# Changes to a nanobody modelled against a bacterial HTH-like protein

The target was a bacterial HTH-like domain-containing protein.

Target sequence: MTEKDLGKILKEMHDKAEEGFESTNILLFGIEFAQIILKQNYKSTNIVRASGLHPSYSIELRKGVKLSKFVRPI

Starting nanobody, numbered sequentially rather than by an antibody scheme: DVQLVESGGGLVQAGGSLRLSCAASGFTLSGYFMYWGRQAPGKGREWVSGILAGSGATAYAKSVKGRFTISRDNAKNTLYLQMNNLKPEDTALYYCARLDYGPNFRRYWGQGTQVTVSS

Modelled complex:
């Protein structure tokens, strides 16, 4: 799984979000893929760049990665 | 109700092949991000391969790229993992998963199917 692969997944999750949940899905992506991102020392900015989404989403993605220590999907 | 039922696991010699199946019910499989994961004894879950809902683009873990192929059959509502050139380190419980996103952040998976690769 590369940063380019993660960017494609991030783009799909964002684009399939219900209106008003686009930023939320970025956070959830960060929670879901945190282990890969941390183990591979990937950068949220590179993943967001590969997705073609606004660069500011790297902030939400980074928050999601940090939150993965405390929460996970049910 | 959403159900995922994995099958096709077993004992195989190194260098061999297996095809795993994941029968989905309660939803249309092609509408979701679907993936295979695995868990070896004493290890955490490892992401193996995924297929995107929209484009159908595929992604693979480095350890399986070139050996494993994910696919889906929409008519049978079934996800597949073709595993070739199997190695002892591929020994694990294999499970398929559907990841939801949006307001209900949830992952669905089945009980898994055991793959054991002997040397």
């Amino acid at each position: 799984m590369t940063e380019k692969d993660l960017g494609k997944i991030l783009k799909e999750m964002h684009d399939k979000a219900e209106e008003g949940f686009e930023s939320t899905n970025i956070l959830l992506f960060g929670i879901e893929f945190a282990q890969i991102i941390l183990k591979q020392n990937y950068k949220s900015t590179n993943i967001v760049r590969a997705s073609g989404l606004h660069p500011s989403y790297s902030i939400e993605l980074r928050k999601g990665v940090k939150l993965s220590k405390f929460v996970r999907p049910i | 109700d959403v159900q995922l039922v994995e099958s096709g696991g077993g004992l195989v010699q190194a260098g061999g092949s297996l095809r795993l199946s994941c029968a989905a019910s309660g939803f249309t499989l092609s509408g979701y991000f679907m993936y295979w994961g695995r868990q070896a004894p004493g290890k955490g879950r490892e992401w193996v391969s995924g297929i995107l809902a929209g484009s159908g683009a595929t992604a693979y873990a480095k350890s399986v790229k070139g050996r494993f192929t994910i696919s889906r059959d929409n008519a049978k509502n079934t996800l597949y993992l073709q595993m070739n050139n199997l190695k002892p380190e591929d020994t694990a419980l294999y499970y398929c998963a559907r990841l939801d996103y949006g307001p209900n952040f949830r992952r669905y998976w089945g009980q898994g199917t055991q793959v054991t690769v002997s040397s």

All structures and outcomes came from computation, and none was measured in an assay.

## Round 1: A53Y

Introduced into the starting binder, A53Y was a predicted setback for binding. Ala53, in CDR2, had hydrogen-bonded through its backbone to the target's Glu12. Tyrosine could in principle keep that bond, so its bulk may have been the problem, although the variant could not be placed reliably.

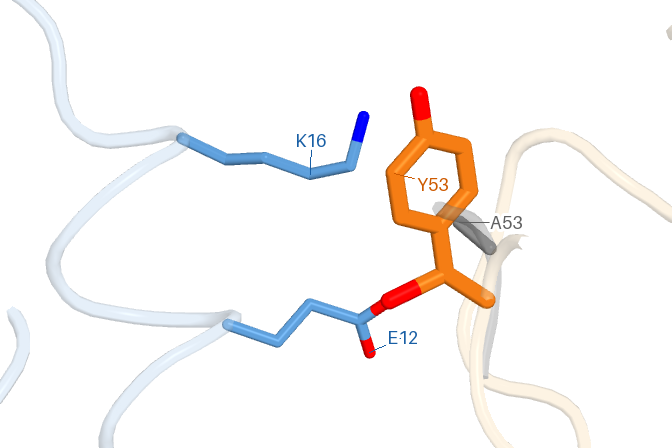
A53Y beside the target's Glu12 and Lys16, with the old side chain gray, the new one orange and target residues blue. The close-ups each come from a single predicted structure, whose polar contacts are dashed; the description keeps to bonds found in a majority of the models.

## Round 2: R107Q

Carrying R107Q, the binder was predicted to attach less firmly. Arg107, in CDR3, had formed a salt bridge with the target's Glu32 and rested against Pro73. Neutral glutamine cannot supply that charge pairing, which may explain why no dependable complex emerged.

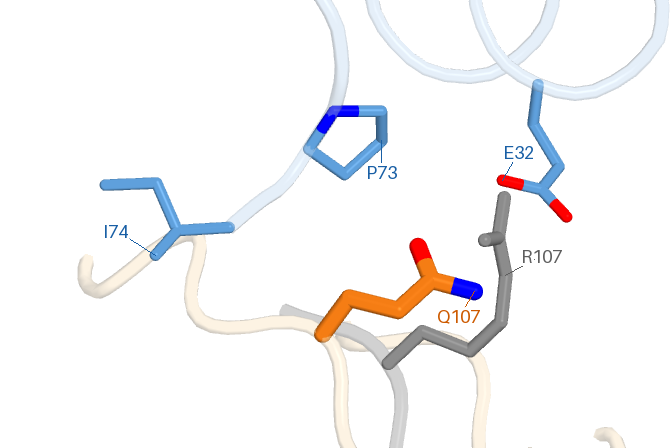
R107Q with the target's Glu32, Pro73 and Ile74.

## Round 3: L52V

The L52V variant was expected to bind more weakly than the current lead, still the starting design. Leu52, in CDR2, had lain against the target's Lys8, Ile9 and Glu12. The variant's placement was uncertain, but the shorter valine plausibly could not cover this helical surface.

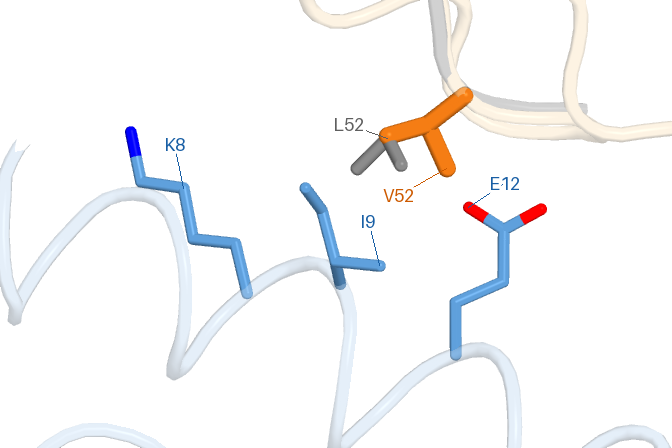
L52V laid onto the earlier design's pose, with the target's Lys8, Ile9 and Glu12.

## Round 4: L52H

With L52H adopted, the target would be held more weakly, according to the prediction. No trustworthy arrangement was found. A flat, polar imidazole probably matched the target's Ile9, and the carbon stretches of Lys8 and Glu12, less well than leucine had.

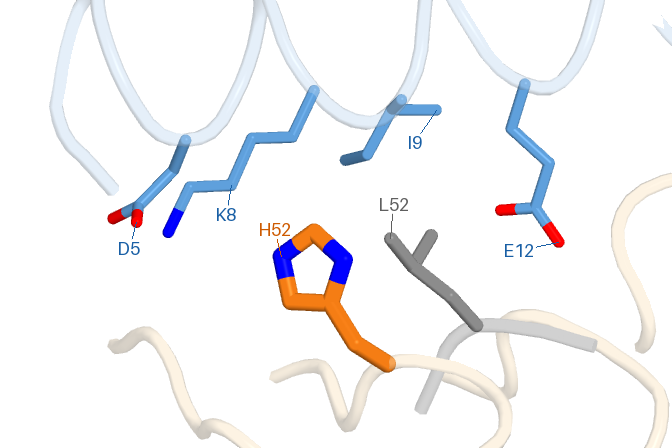
L52H near the target's Asp5, Lys8, Ile9 and Glu12.

## Round 5: L52E

The computed effect of L52E on affinity was detrimental. Glutamate might have paired with the target's Lys8, but it would also bring negative charge beside Glu12 and the nonpolar Ile9. Its contacts remained unresolved, so the loss of leucine's hydrophobic fit was only an inferred cause.

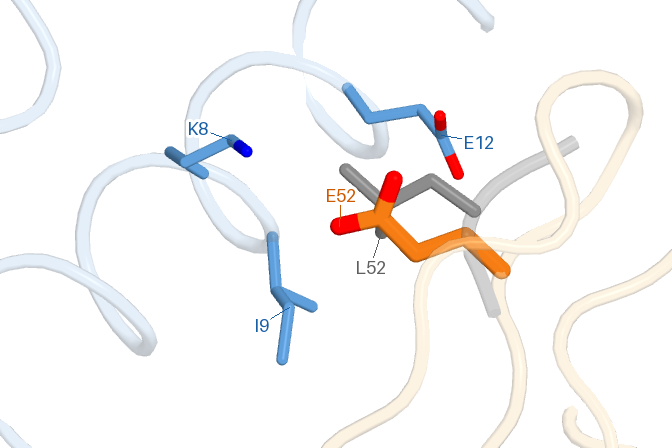
L52E alongside the target's Lys8, Ile9 and Glu12.

## Round 6: Y101L

With Y101L, predicted binding suffered. Tyr101, in CDR3, had leaned on the target's Met13 and Lys16, whereas the leucine variant had no well-defined position. Leucine is hydrophobic but lacks the reach and flat face of an aromatic ring, which this site may have needed.

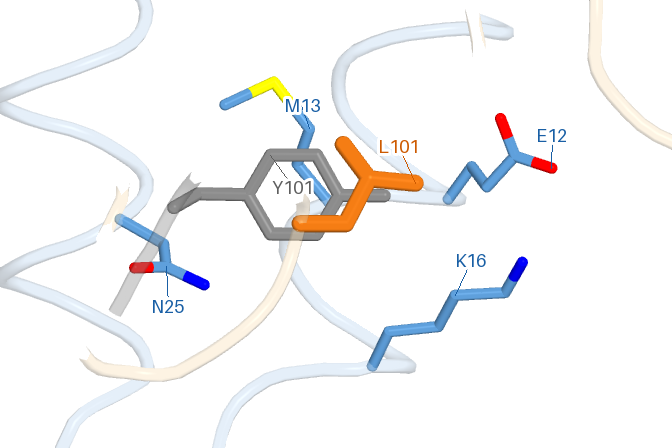
Y101L among the target's Glu12, Met13, Lys16 and Asn25.

## Round 7: A53R

Placed in this binder, A53R set modelled binding back. Arginine could conceivably have added a salt bridge to alanine's backbone bond with the target's Glu12, yet no credible complex resulted. Together with tyrosine, it suggested that large side chains fitted poorly here.

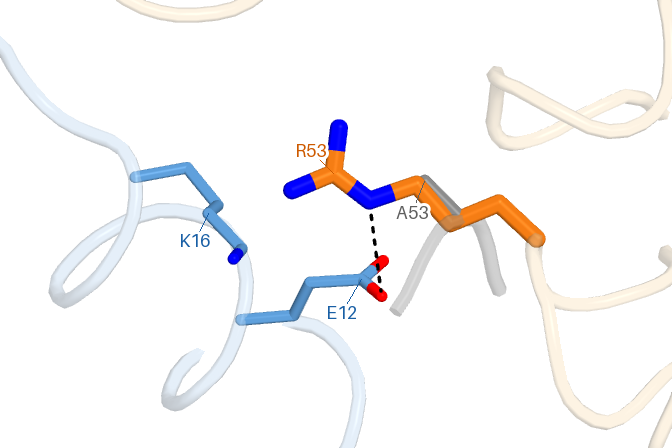
A53R next to the target's Glu12 and Lys16.

## Round 8: L52I

Bearing L52I, the nanobody was expected to grip the target less firmly, and its binding geometry was left uncertain. Isoleucine shares leucine's size and hydrophobicity but branches nearer the backbone. The fit against the target's Lys8, Ile9 and Glu12 therefore seemed to depend on shape.

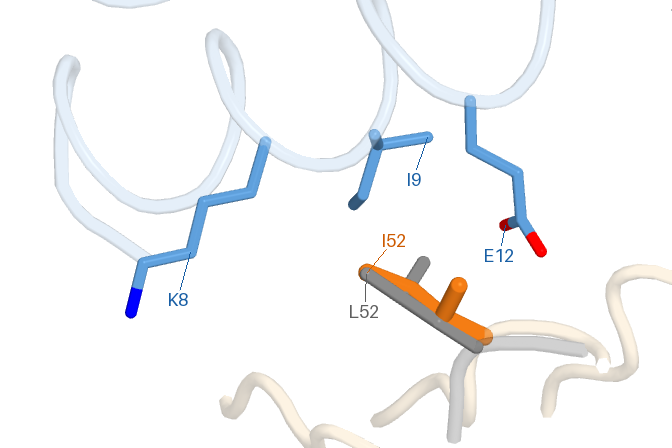
L52I with the target's Lys8, Ile9 and Glu12.

## Round 9: Y35N

The Y35N variant showed weaker predicted binding than the current lead. Tyr35, in CDR1, had hydrogen-bonded to the target's Glu32. Asparagine can also form hydrogen bonds but was probably too small to fill the ring's place, although the modelled complex was too doubtful to confirm this.

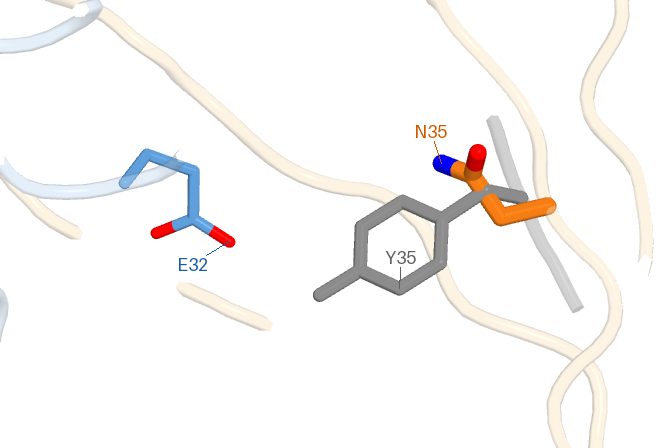
Y35N and the target's Glu32.

## Round 10: L52Y

Adopting L52Y was predicted to loosen the hold on the target. Leucine's contacts with the target's Lys8, Ile9 and Glu12 gave way to an undetermined arrangement. A large, rigid ring presumably could not reproduce leucine's fit.

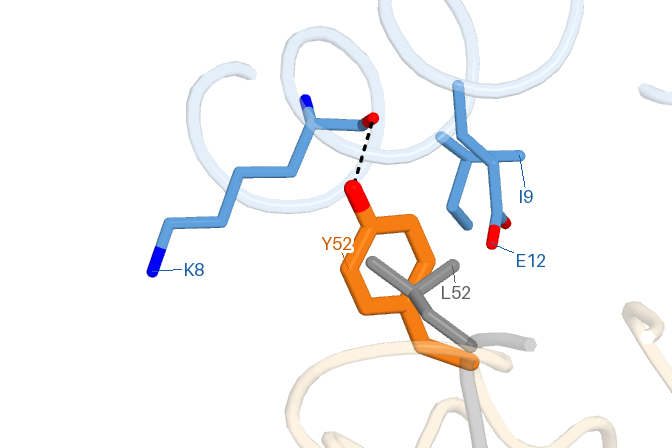
L52Y beside the target's Lys8, Ile9 and Glu12.

## Round 11: G54S

The effect of G54S on predicted affinity was beneficial, and the variant became the current lead. Like glycine before it, Ser54 in CDR2 hydrogen-bonded through its backbone to the target's Glu12, so the contacts did not explain the gain. Serine may have steadied the loop by limiting its flexibility.

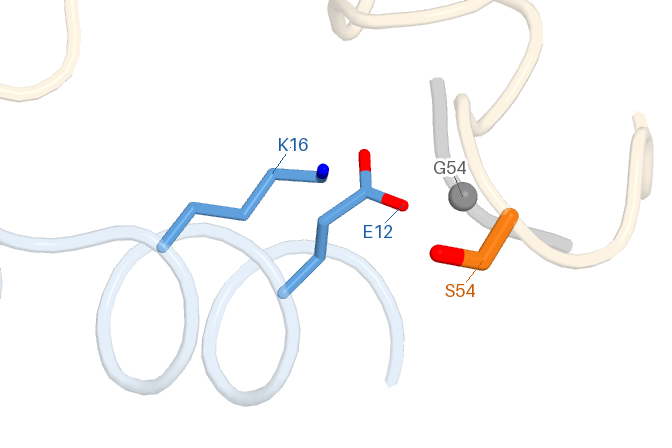
G54S near the target's Glu12 and Lys16.

## Round 12: Y101F

With Y101F, computed binding improved greatly, and the change joined G54S in the current lead. Tyrosine had touched the target's Met13 and Lys16. Phenylalanine kept Met13 but exchanged Lys16 for Asn25, Leu28 and Phe29. Removing the hydroxyl probably let the ring settle into a largely nonpolar pocket without the cost of burying a polar group.

Elsewhere, the binder's Leu99 traded the target's Met13 for Pro73, and its Arg107 gained a main-chain hydrogen bond with the target's Ile74. The binder's Tyr35 lost its bond to Glu32.

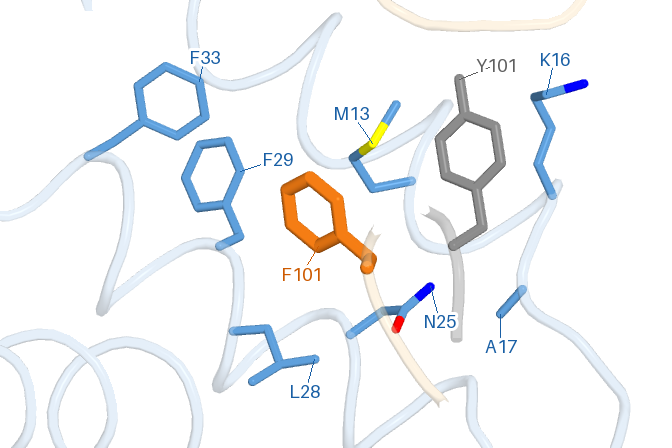
Y101F among the target's Met13, Lys16, Ala17, Asn25, Leu28, Phe29 and Phe33.

## Round 13: L52Y

Introduced into the updated lead, L52Y was a large setback for predicted binding. Leu52 had still been seated against the target's Lys8, Ile9 and Glu12, and tyrosine again yielded no reliable complex. The changes at positions 54 and 101 had apparently not relaxed the preference for leucine.

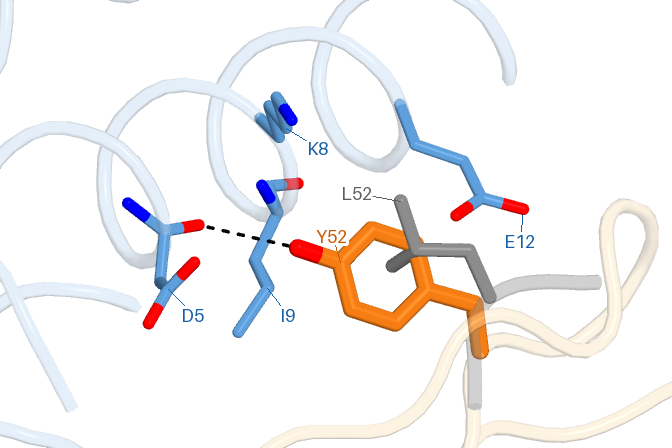
L52Y with the target's Asp5, Lys8, Ile9 and Glu12.

## Round 14: Y35V

Carrying Y35V, the binder was predicted to attach far less firmly, and it could not be positioned with confidence. Tyr35 only grazed the target's Glu32 in the current lead, so direct contact hardly explained the loss. As asparagine had also suggested, the ring's bulk may have supported the surrounding binding surface.

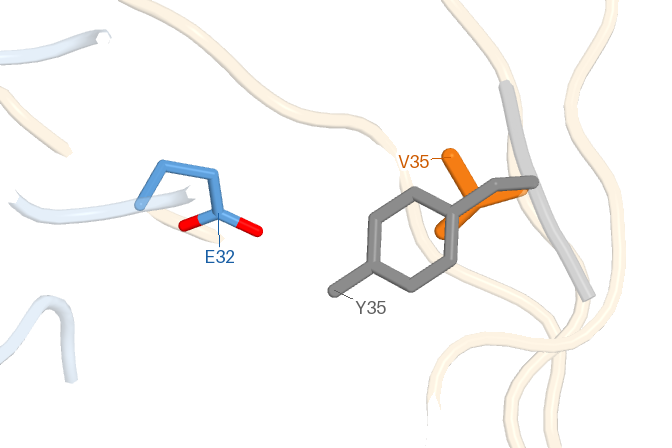
Y35V beside the target's Glu32.

## Round 15: R107Y

The R107Y variant was expected to bind much more weakly than the current lead. Arginine had paired with the target's Glu32, contacted Pro73 and bonded to the Ile74 backbone, while tyrosine's contacts could not be established. Like glutamine, tyrosine removed the positive charge, pointing to the salt bridge as a likely requirement.

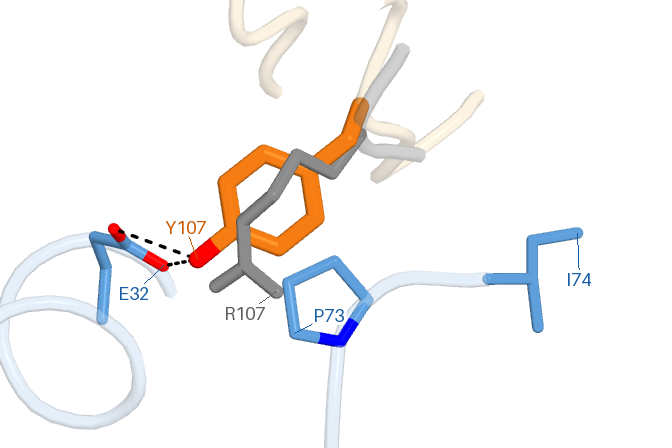
R107Y near the target's Glu32, Pro73 and Ile74.

## Round 16: P103I

Were P103I adopted, the modelled hold on the target would be far weaker. Isoleucine kept this CDR3 proline's contacts with the target's Glu18 and Phe21. The binder's Gly31, Tyr35 and Ser54 even gained hydrogen bonds to the target's Lys16, Glu32 and Glu12, respectively. However, the binder's Leu99 lost the target's Pro73, and its Phe105 lost Ile31 and Arg72. Proline's rigidity may have held CDR3 in shape for that packing.

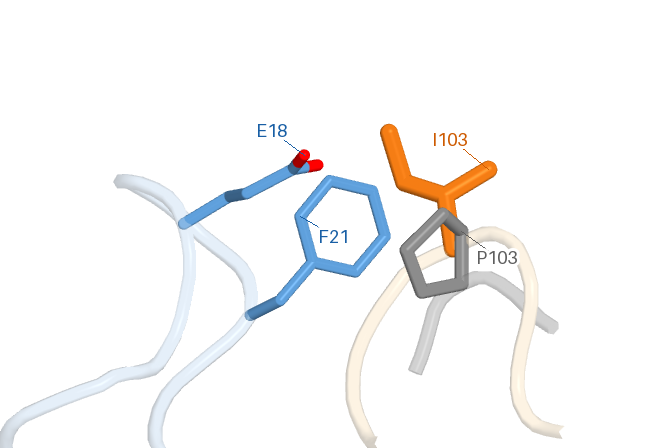
P103I with the target's Glu18 and Phe21.

## Round 17: L99T

The computed effect of L99T on affinity was strongly beneficial, and the change was kept. Leu99, in CDR3, had rested against the target's Glu32 and Pro73. Threonine gave up Pro73 but stayed against Glu32 and hydrogen-bonded to it. The binder's Tyr35 regained its own bond to Glu32, and its Phe101 now touched that residue too. A small hydroxyl-bearing side chain probably suited the carboxylate better than nonpolar leucine had.

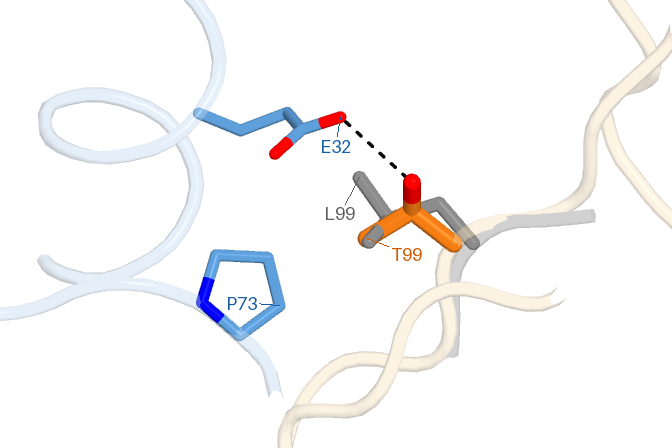
L99T alongside the target's Glu32 and Pro73.

## The design with G54S, L99T and Y101F

The best design combined G54S, L99T and Y101F. It was predicted to bind far better than the starting nanobody, with a confidently modelled interface.

Final sequence: DVQLVESGGGLVQAGGSLRLSCAASGFTLSGYFMYWGRQAPGKGREWVSGILASSGATAYAKSVKGRFTISRDNAKNTLYLQMNNLKPEDTALYYCARTDFGPNFRRYWGQGTQVTVSS

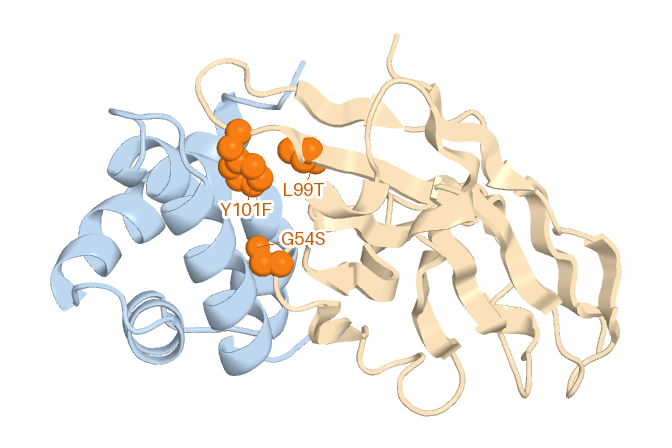
The whole final complex, with the target pale blue, the binder pale orange and the side chains changed by G54S, L99T and Y101F as orange spheres.

## What the target wanted from a binder

The predictions favored polar partners around the target's Glu32: a positive Arg107, a small hydrogen-bonding Thr99 and an aromatic Tyr35. At binder position 101 they preferred a nonpolar aromatic ring, set against the target's Met13, Leu28 and Phe29. In CDR2 they favored leucine at 52, followed by small residues, Ala53 and Ser54, whose backbones bonded to the target's Glu12. Proline was preferred to isoleucine at 103.

The binder's Phe33, Trp47 and Phe105 added aromatic packing, including against the target's Ile9, Ile36 and Leu28, respectively, but were never varied.

The predictions argued against reshaping Leu52, even conservatively, and against adding bulk at 53, removing the rings at 35 or 101, or neutralizing 107. They also suggested that extra hydrogen bonds need not make up for lost CDR3 packing.